The binder covers a patch of bacterial 2-amino-4-hydroxy-6-hydroxymethyldihydropteridine pyrophosphokinase where an exposed β-strand runs beside the start of a helix. This surface offers free backbone groups, a few nonpolar side chains and several arginines. The starting design, an 82-residue minibinder, pairs its first strand with the exposed one and rests its sheet against the helix.

Target sequence: MVLGRTIYLSLGSNLGDRAADMRRAVEALGPAGVRVARQSSLYVTEPVDFPAQHWFLNCVLEAETNLMPRQLLHAVQEIERALGRKKMVRGGPRAIDIDILLYGSSVVRAAELEVPHPRMAERRFVLVPLAEIAPTLRHPILHQTIAELLAETPDRSRVRPWHEQSR

Starting binder: NSNEPQTIIEFLFEVFPKSKKPKKVAVYAVIDEEGKTPFILLADGKTGPIGRSKEKMSEKELRKRSKELLKKYFGAPVKSLN

Folding the sequences together gives this model.
Amino acid sequence: MVLGRTIYLSLGSNLGDRAADMRRAVEALGPAGVRVARQSSLYVTEPVDFPAQHWFLNCVLEAETNLMPRQLLHAVQEIERALGRKKMVRGGPRAIDIDILLYGSSVVRAAELEVPHPRMAERRFVLVPLAEIAPTLRHPILHQTIAELLAETPDRSRVRPWHEQSR
Amino acid sequence: NSNEPQTIIEFLFEVFPKSKKPKKVAVYAVIDEEGKTPFILLADGKTGPIGRSKEKMSEKELRKRSKELLKKYFGAPVKSLN
């Protein structure tokens, strides 16, 4: 019997109603064959690639899937398209952006997909929410835990917990 | 089980059936970290393995093996795209 693979996804939005678009993306994953098991808090994060962008909301998901890597990539790209991703400048504003971080403990080398995500260890907006839900998970290439990667990352961009309402 | 580390390498091919348009096909070669039983499957999520090896193979050897298996599977000429 084939059991699902545990995967990790990074979600981000910096256009429009960011929290609503994040919720819609999470809701779309199940029907697409990606069952969300855990979700991190939302974080407000400083953009790193394109100056003068609005700040992002980001989170990380732990999920189960039976999709192979190519099918998984297609599924997340279809969700991005459906939620209004447009042809934009790389790194510019997005209604939703979904990155595949980890696919079990596997290393995937494909033309349109590298797993583990090649930039995850250099991105606090990935490492902070991932360390919230999976601090002891080991990176299959770097052989360090997520907590260790966060402690050592050269990224100094700001990442803060986000709350929908004031406490 | 699927808990063991694996390397999954994608090879891209174009298949030239005689009576049909050329067709792009992706193939996965799946390699265990400890294992020497690489297997090769279409990246369509529907087809099981189209071949296996009891020996470790280099990436170059796996690409060549994948091409041979695809030629056999489709009964048609095959060209590597990457």
């Amino acid at each position: 019997m084939v059991l699902g693979r545990t995967i990790y996804l990074s979600l981000g939005s910096n256009l429009g109603d960011r929290a609503a678009d994040m919720r819609r993306a999470v809701e779309a994953l199940g029907p697409a064959g990606v069952r969300v098991a855990r979700q991190s808090s939302l974080y407000v994060t400083e953009p790193v690639d394109f100056p003068a962008q609005h700040w992002f909301l980001n989170c990380v998901l732990e999920a189960e899937t039976n999709l192979m890597p190519r099918q998984l990539l297609h599924a997340v790209q279809e969700i991005e398209r459906a939620l209004g991703r447009k042809k934009m400048v790389r790194g510019g504003p997005r209604a939703i952006d979904i990155d595949i971080l980890l696919y079990g403990s596997s290393v995937v080398r494909a033309a349109e997909l590298e797993v583990p995500h090649p930039r995850m260890a250099e991105r606090r907006f990935v490492l902070v929410p991932l360390a919230e839900i999976a601090p002891t998970l080991r990176h299959p290439i770097l052989h360090q835990t997520i907590a260790e990667l966060l402690a050592e990352t050269p990224d100094r961009s700001r990442v803060r917990p986000w709350h929908e309402q004031s406490r | 089980n699927s808990n063991e580390p694996q390397t999954i390498i994608e090879f891209l091919f174009e298949v030239f059936p005689k009576s049909k348009k050329p067709k792009k096909v992706a193939v996965y070669a799946v390699i265990d970290e400890e294992g020497k039983t690489p297997f090769i499957l279409l990246a369509d999520g529907k087809t099981g393995p189209i071949g296996r090896s009891k020996e470790k193979m280099s990436e170059k050897e796996l690409r060549k093996r994948s091409k041979e298996l695809l030629k056999k599977y489709f009964g048609a000429p095959v060209k590597s795209l990457n």

The structures and binding effects described here are computed predictions, not measurements. Each mutant is built on, and compared with, the current lead, initially the starting design. Residues belong to the binder unless marked as the target's.

## Mutant 1

Gln6Leu with Glu10Trp comes out about level in the prediction, so the lead stays. Leu6 keeps the backbone pairing with target Val107 but loses the hydrogen bond to target Arg5. Glu10 forms a salt bridge with target Arg70 and hydrogen bonds to the backbone of target Arg109 and Ala111. Trp10 trades these for broad packing, including against target Pro69, Val108 and Leu113, which may offset the lost polar bonds.

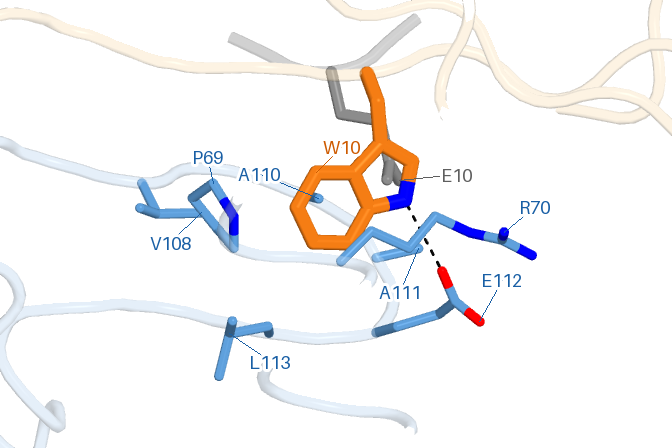
Glu10Trp, with the old side chain gray, the new one orange, and target residues including Pro69, Arg70 and Leu113 blue. Dashes in these pictures mark polar contacts in a single prediction; the description keeps to bonds found in a majority of the models.

## Mutant 2

Glu4Asp, Ile9Asn, Glu10Asp and Asp44Glu together fall far behind in the prediction. No reliable bound arrangement emerges. The shorter Asp10 may fail to reach the partners of Glu10, and asparagine suits a strand less well than isoleucine, but the four effects cannot be separated.

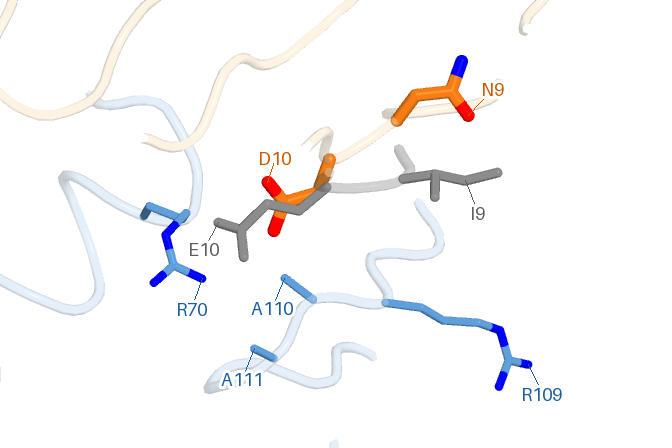
Glu10Asp and Ile9Asn beside target Arg70, Arg109, Ala110 and Ala111.

## Mutant 3

Glu10Ala alone is predicted to destabilize the complex greatly, leaving the binder's placement uncertain. Alanine offers neither glutamate's charge for target Arg70 nor tryptophan's broad surface, suggesting that backbone pairing at this position needs help from the side chain.

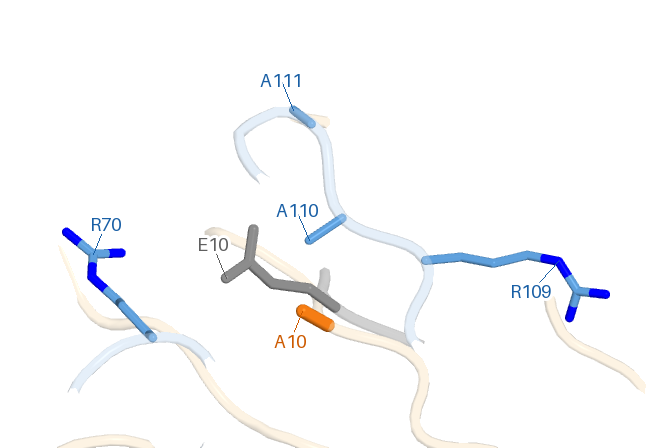
Glu10Ala with target Arg70, Arg109, Ala110 and Ala111.

## Mutant 4

With Ile8His and Glu10Met, the design comes out far behind in the prediction. It cannot be placed reliably on the target. In the lead, Ile8 packs against target Tyr103 and Val108 while its backbone pairs with target Val107 and Arg109. Polar histidine probably fits this niche poorly, although losing the Glu10 carboxylate could itself explain the result.

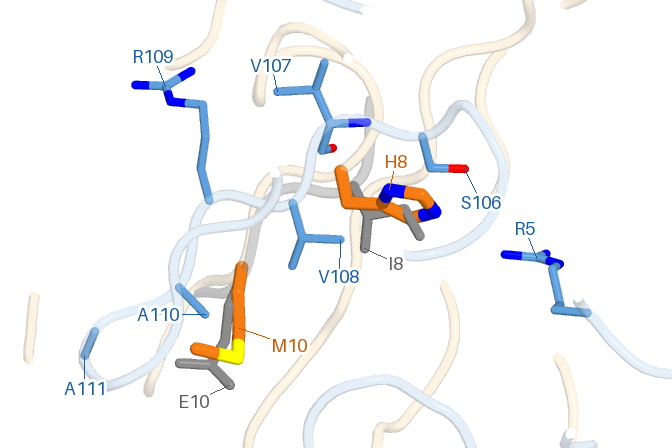
Ile8His and Glu10Met laid onto the earlier design's pose, near target Arg5, Val107, Val108 and Arg109.

## Mutant 5

Gln6Glu and Lys24Glu are predicted to stabilize the complex, and this mutant becomes the current lead. Glu6 turns the hydrogen bond with target Arg5 into a salt bridge and adds a hydrogen bond to target Ser106. Lys24 has no lasting partner, whereas Glu24 pairs with target Arg70. Both swaps bring negative charge to an arginine, which plausibly outweighs a lost hydrogen bond between Asn3 and target Ser105.

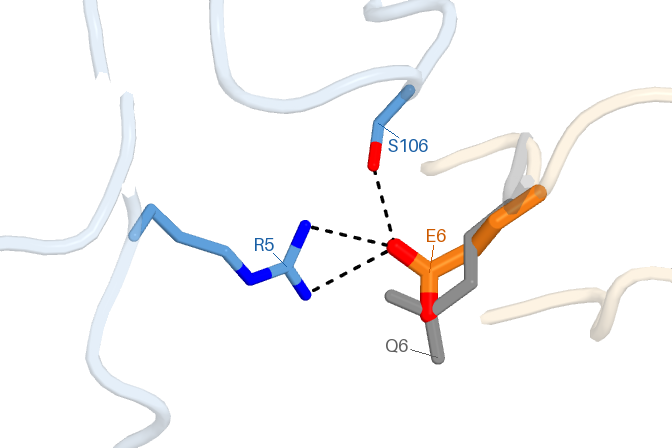
Gln6Glu beside target Arg5 and Ser106.

## Mutant 6

A large predicted destabilization follows Thr7Asn, Glu33Ile, Leu41Glu and Asp44Asn, with no dependable binding geometry. In the lead, the first three positions only graze the target, and Asp44 makes a backbone hydrogen bond to target Gln71. A charge at position 41, near the nonpolar target Met68, is one possible cause among several.

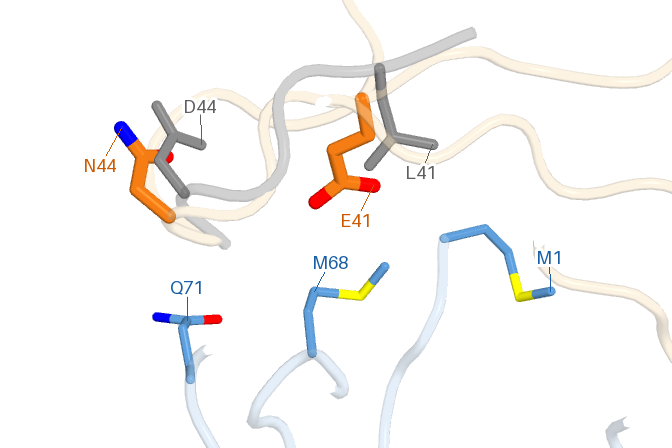
Leu41Glu and Asp44Asn with target Met1, Met68 and Gln71.

## Mutant 7

Tyr28Phe with Asp44Glu comes out behind in the prediction. Phe28 still lies against target Met68 and Pro69, but lacks the hydroxyl that bonds to the backbone of target Arg70. Position 44 exchanges its backbone hydrogen bond to target Gln71 for simple packing. Either lost bond could matter.

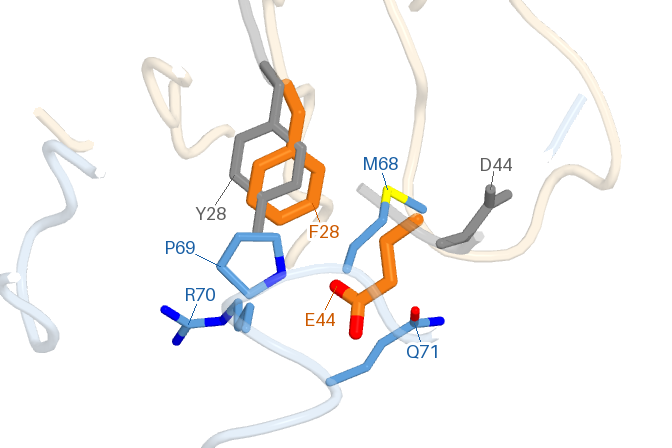
Tyr28Phe and Asp44Glu near target Met68, Pro69, Arg70 and Gln71.

## Mutant 8

Ser2Asp and Met57Leu move the design ahead in the prediction, and both are carried forward. Neither position holds a steady contact with the target before or after, and Phe39 loses its packing against target Met1. The contacts do not explain the gain.

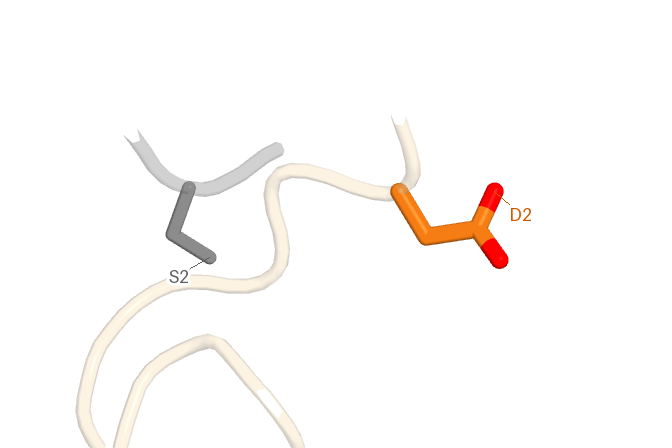
Ser2Asp, with the old binder laid onto the new pose and no target residue close enough to draw.

## Mutant 9

Gly45Ala is predicted to destabilize the complex severely. This loop position only brushes the target in either form. Ile8, Ile9 and Glu10 gain packing, while Glu10 loses its hydrogen bond to target Ala111. The loop may need a backbone conformation that glycine adopts more easily, though the contacts do not establish this.

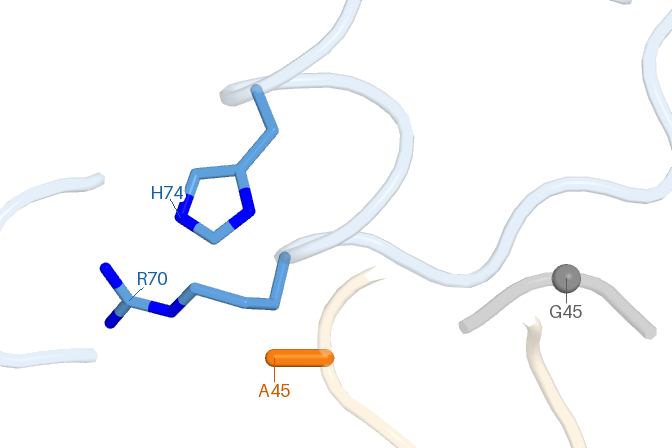
Gly45Ala near target Arg70 and His74, with the old binder laid onto the new pose.

## Mutant 10

The prediction puts Ile9Arg with Asp44Glu far behind the current lead. Glu44 gains a salt bridge to target Arg70, but Glu10 loses its own, along with its backbone pairing to target Arg109. The binder's new Arg9 also brings positive charge near target Arg109. The new ion pair appears to be poor compensation for a disturbed strand.

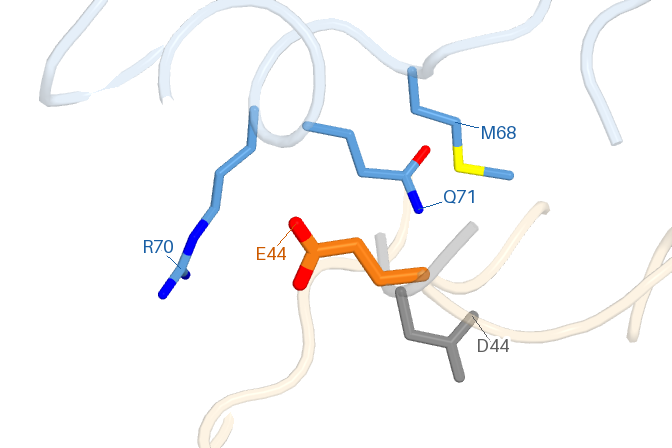
Asp44Glu beside target Met68, Arg70 and Gln71.

## Mutant 11

Asn3Ser and Thr7Ile are together predicted to destabilize the complex. Position 3 stays at the fringe, by target His143. Thr7 rests against target Val107, whereas Ile7 only skims it, and Glu10 loses its bond to target Ala111. Packing gained elsewhere seems not to compensate, but neither swap can be singled out.

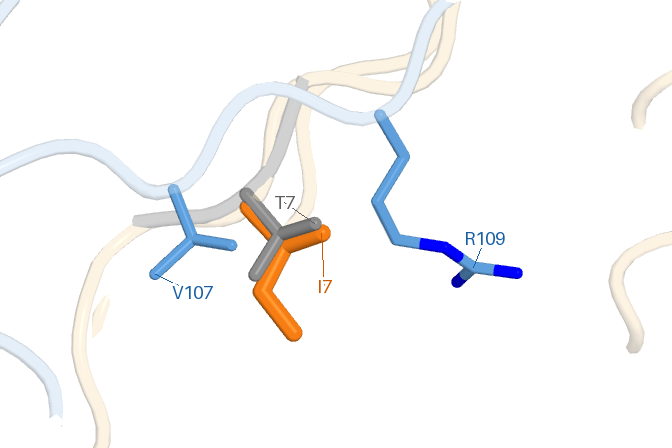
Thr7Ile with target Val107 and Arg109.

## Mutant 12

Tyr28Leu lands far behind in the prediction. Tyrosine covers target Met68, Pro69 and Arg70 and hydrogen-bonds to the backbone of the last, while leucine retains only the methionine contact. The larger setback than in the Phe28 mutant suggests that the aromatic ring itself contributes, although the other residues of the two designs differ.

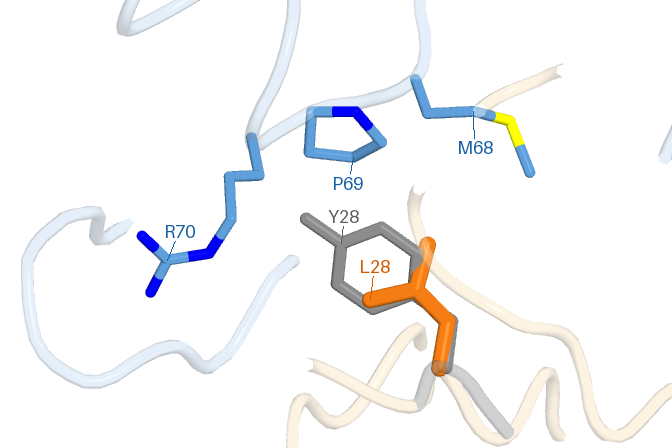
Tyr28Leu against target Met68, Pro69 and Arg70.

## Mutant 13

Ala26Asp is predicted to destabilize the complex strongly. Alanine's packing against target Arg70 gives way to a salt bridge, and Thr7 loses its hold on target Val107. Why would an ion pair not help? A carboxylate here may be costly to strip of water, or may crowd Glu10, which already engages that arginine.

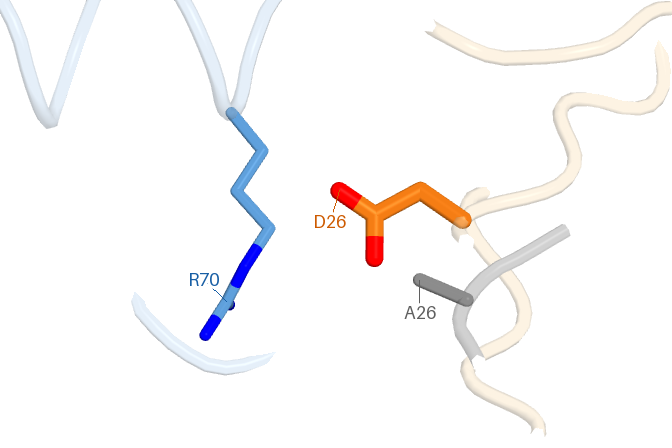
Ala26Asp beside target Arg70.

## Mutant 14

Pro38Lys comes out ahead in the prediction and joins the current lead. Neither residue makes lasting contact with the target, yet new packing appears between Ile8 and target Ser106, Leu12 and target Arg70, and Leu42 and target Gln71. Proline lacks a backbone NH and often distorts strands, so replacing it may let the third strand, and the sheet around it, settle better.

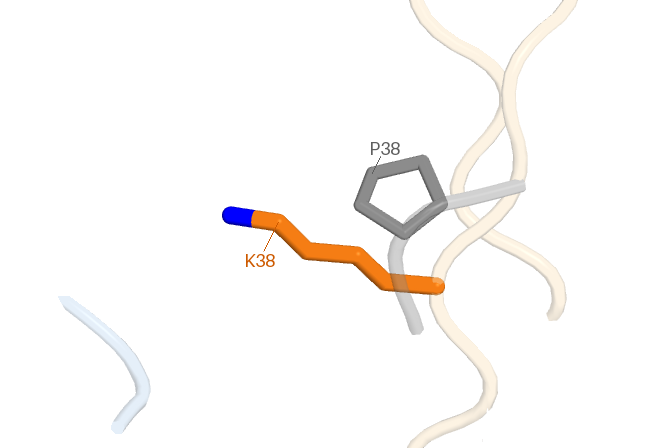
Pro38Lys, with no target residue near enough to draw.

## Mutant 15

Combining Glu6Val with Leu42Ser gives a large predicted destabilization. Val6 preserves the backbone pairing with target Val107 but gives up the salt bridge to target Arg5 and the hydrogen bond to target Ser106. The small Ser42 hardly reaches target Gln71, where leucine packs. Both losses may contribute.

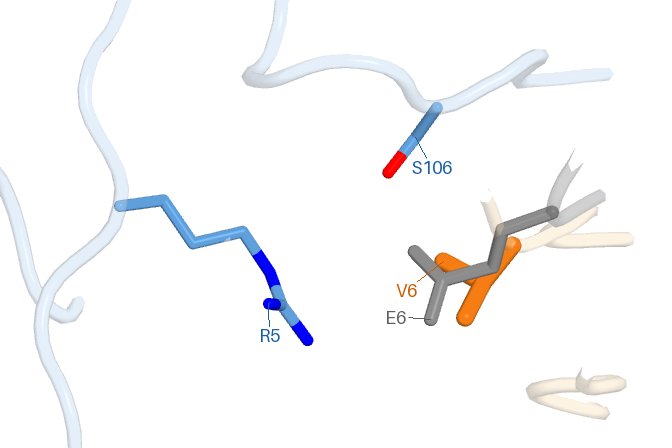
Glu6Val with target Arg5 and Ser106.

## Mutant 16

Thr7Ile, Lys46Val, Gly48Thr and Glu59Asp are predicted to stabilize the complex, and all four are kept. Asp59 maintains the salt bridge to target Arg109, position 7 remains a glancing contact, and positions 46 and 48 have no steady target partner. Valine and threonine favor β-structure and may firm up the fourth strand, but no swap is isolated. Thr7Ile also occurs in mutant 11, so its own effect is unresolved.

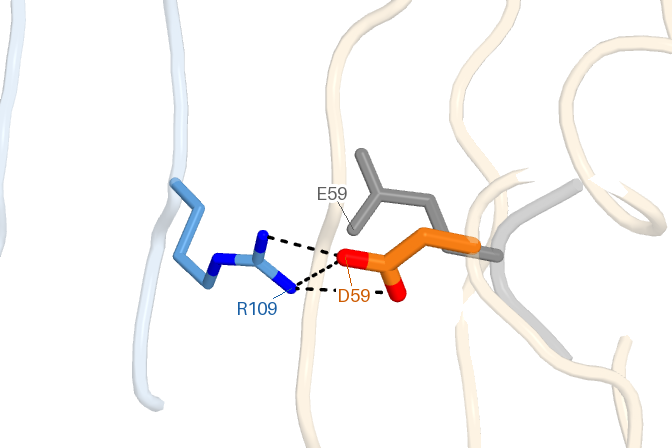
Glu59Asp beside target Arg109.

## Mutant 17

Glu10Arg with Tyr28Phe comes out far behind in the prediction, without a trustworthy bound structure. Arginine puts positive charge where glutamate pairs with target Arg70, and phenylalanine removes the hydroxyl that bonds to the same residue's backbone. Repulsion and the missing bond probably act together.

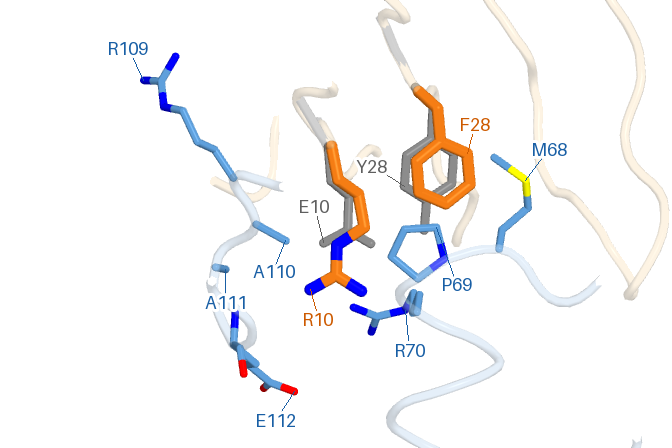
Glu10Arg and Tyr28Phe laid onto the earlier design's pose, near target Met68, Pro69, Arg70 and Arg109.

## What the target favors

The best design is mutant 16, which is far ahead of the start in the prediction. It carries Ser2Asp, Gln6Glu, Thr7Ile, Lys24Glu, Pro38Lys, Lys46Val, Gly48Thr, Met57Leu and Glu59Asp, and its interface is modelled with confidence.

Final binder: NDNEPEIIIEFLFEVFPKSKKPKEVAVYAVIDEEGKTKFILLADGVTTPIGRSKEKLSDKELRKRSKELLKKYFGAPVKSLN

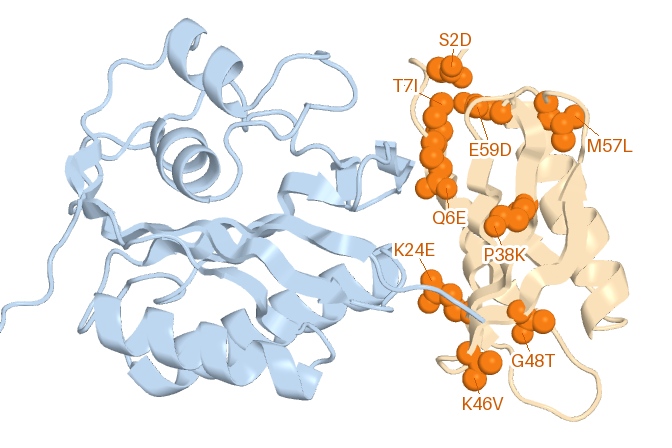
The final complex, with the target pale blue, the binder pale orange and side chains that differ from the start as orange spheres.

The predictions favor a binder whose backbone at positions 6, 8 and 10 pairs with target Val107 and Arg109. Nonpolar Ile8 lies against target Tyr103 and Val108, while Tyr28 supplies a ring for target Met68 and Pro69 and a hydroxyl for the backbone of target Arg70. Acidic side chains meet the arginines: Glu6 at target Arg5, Glu10 and Glu24 at target Arg70, and Asp59 or Glu59 at target Arg109. Leu12 and Leu42 add packing along the target helix, and strand-friendly residues away from the interface appear to help.

The predictions disfavor trimming position 10 to alanine; of its replacements, only bulky tryptophan appears in a mutant that holds level. They also favor keeping Ala26 small and uncharged, Tyr28 intact and Gly45 as glycine. Extra salt bridges to target Arg70 from positions 26 or 44 are best avoided, since both appear in mutants predicted to destabilize the complex greatly.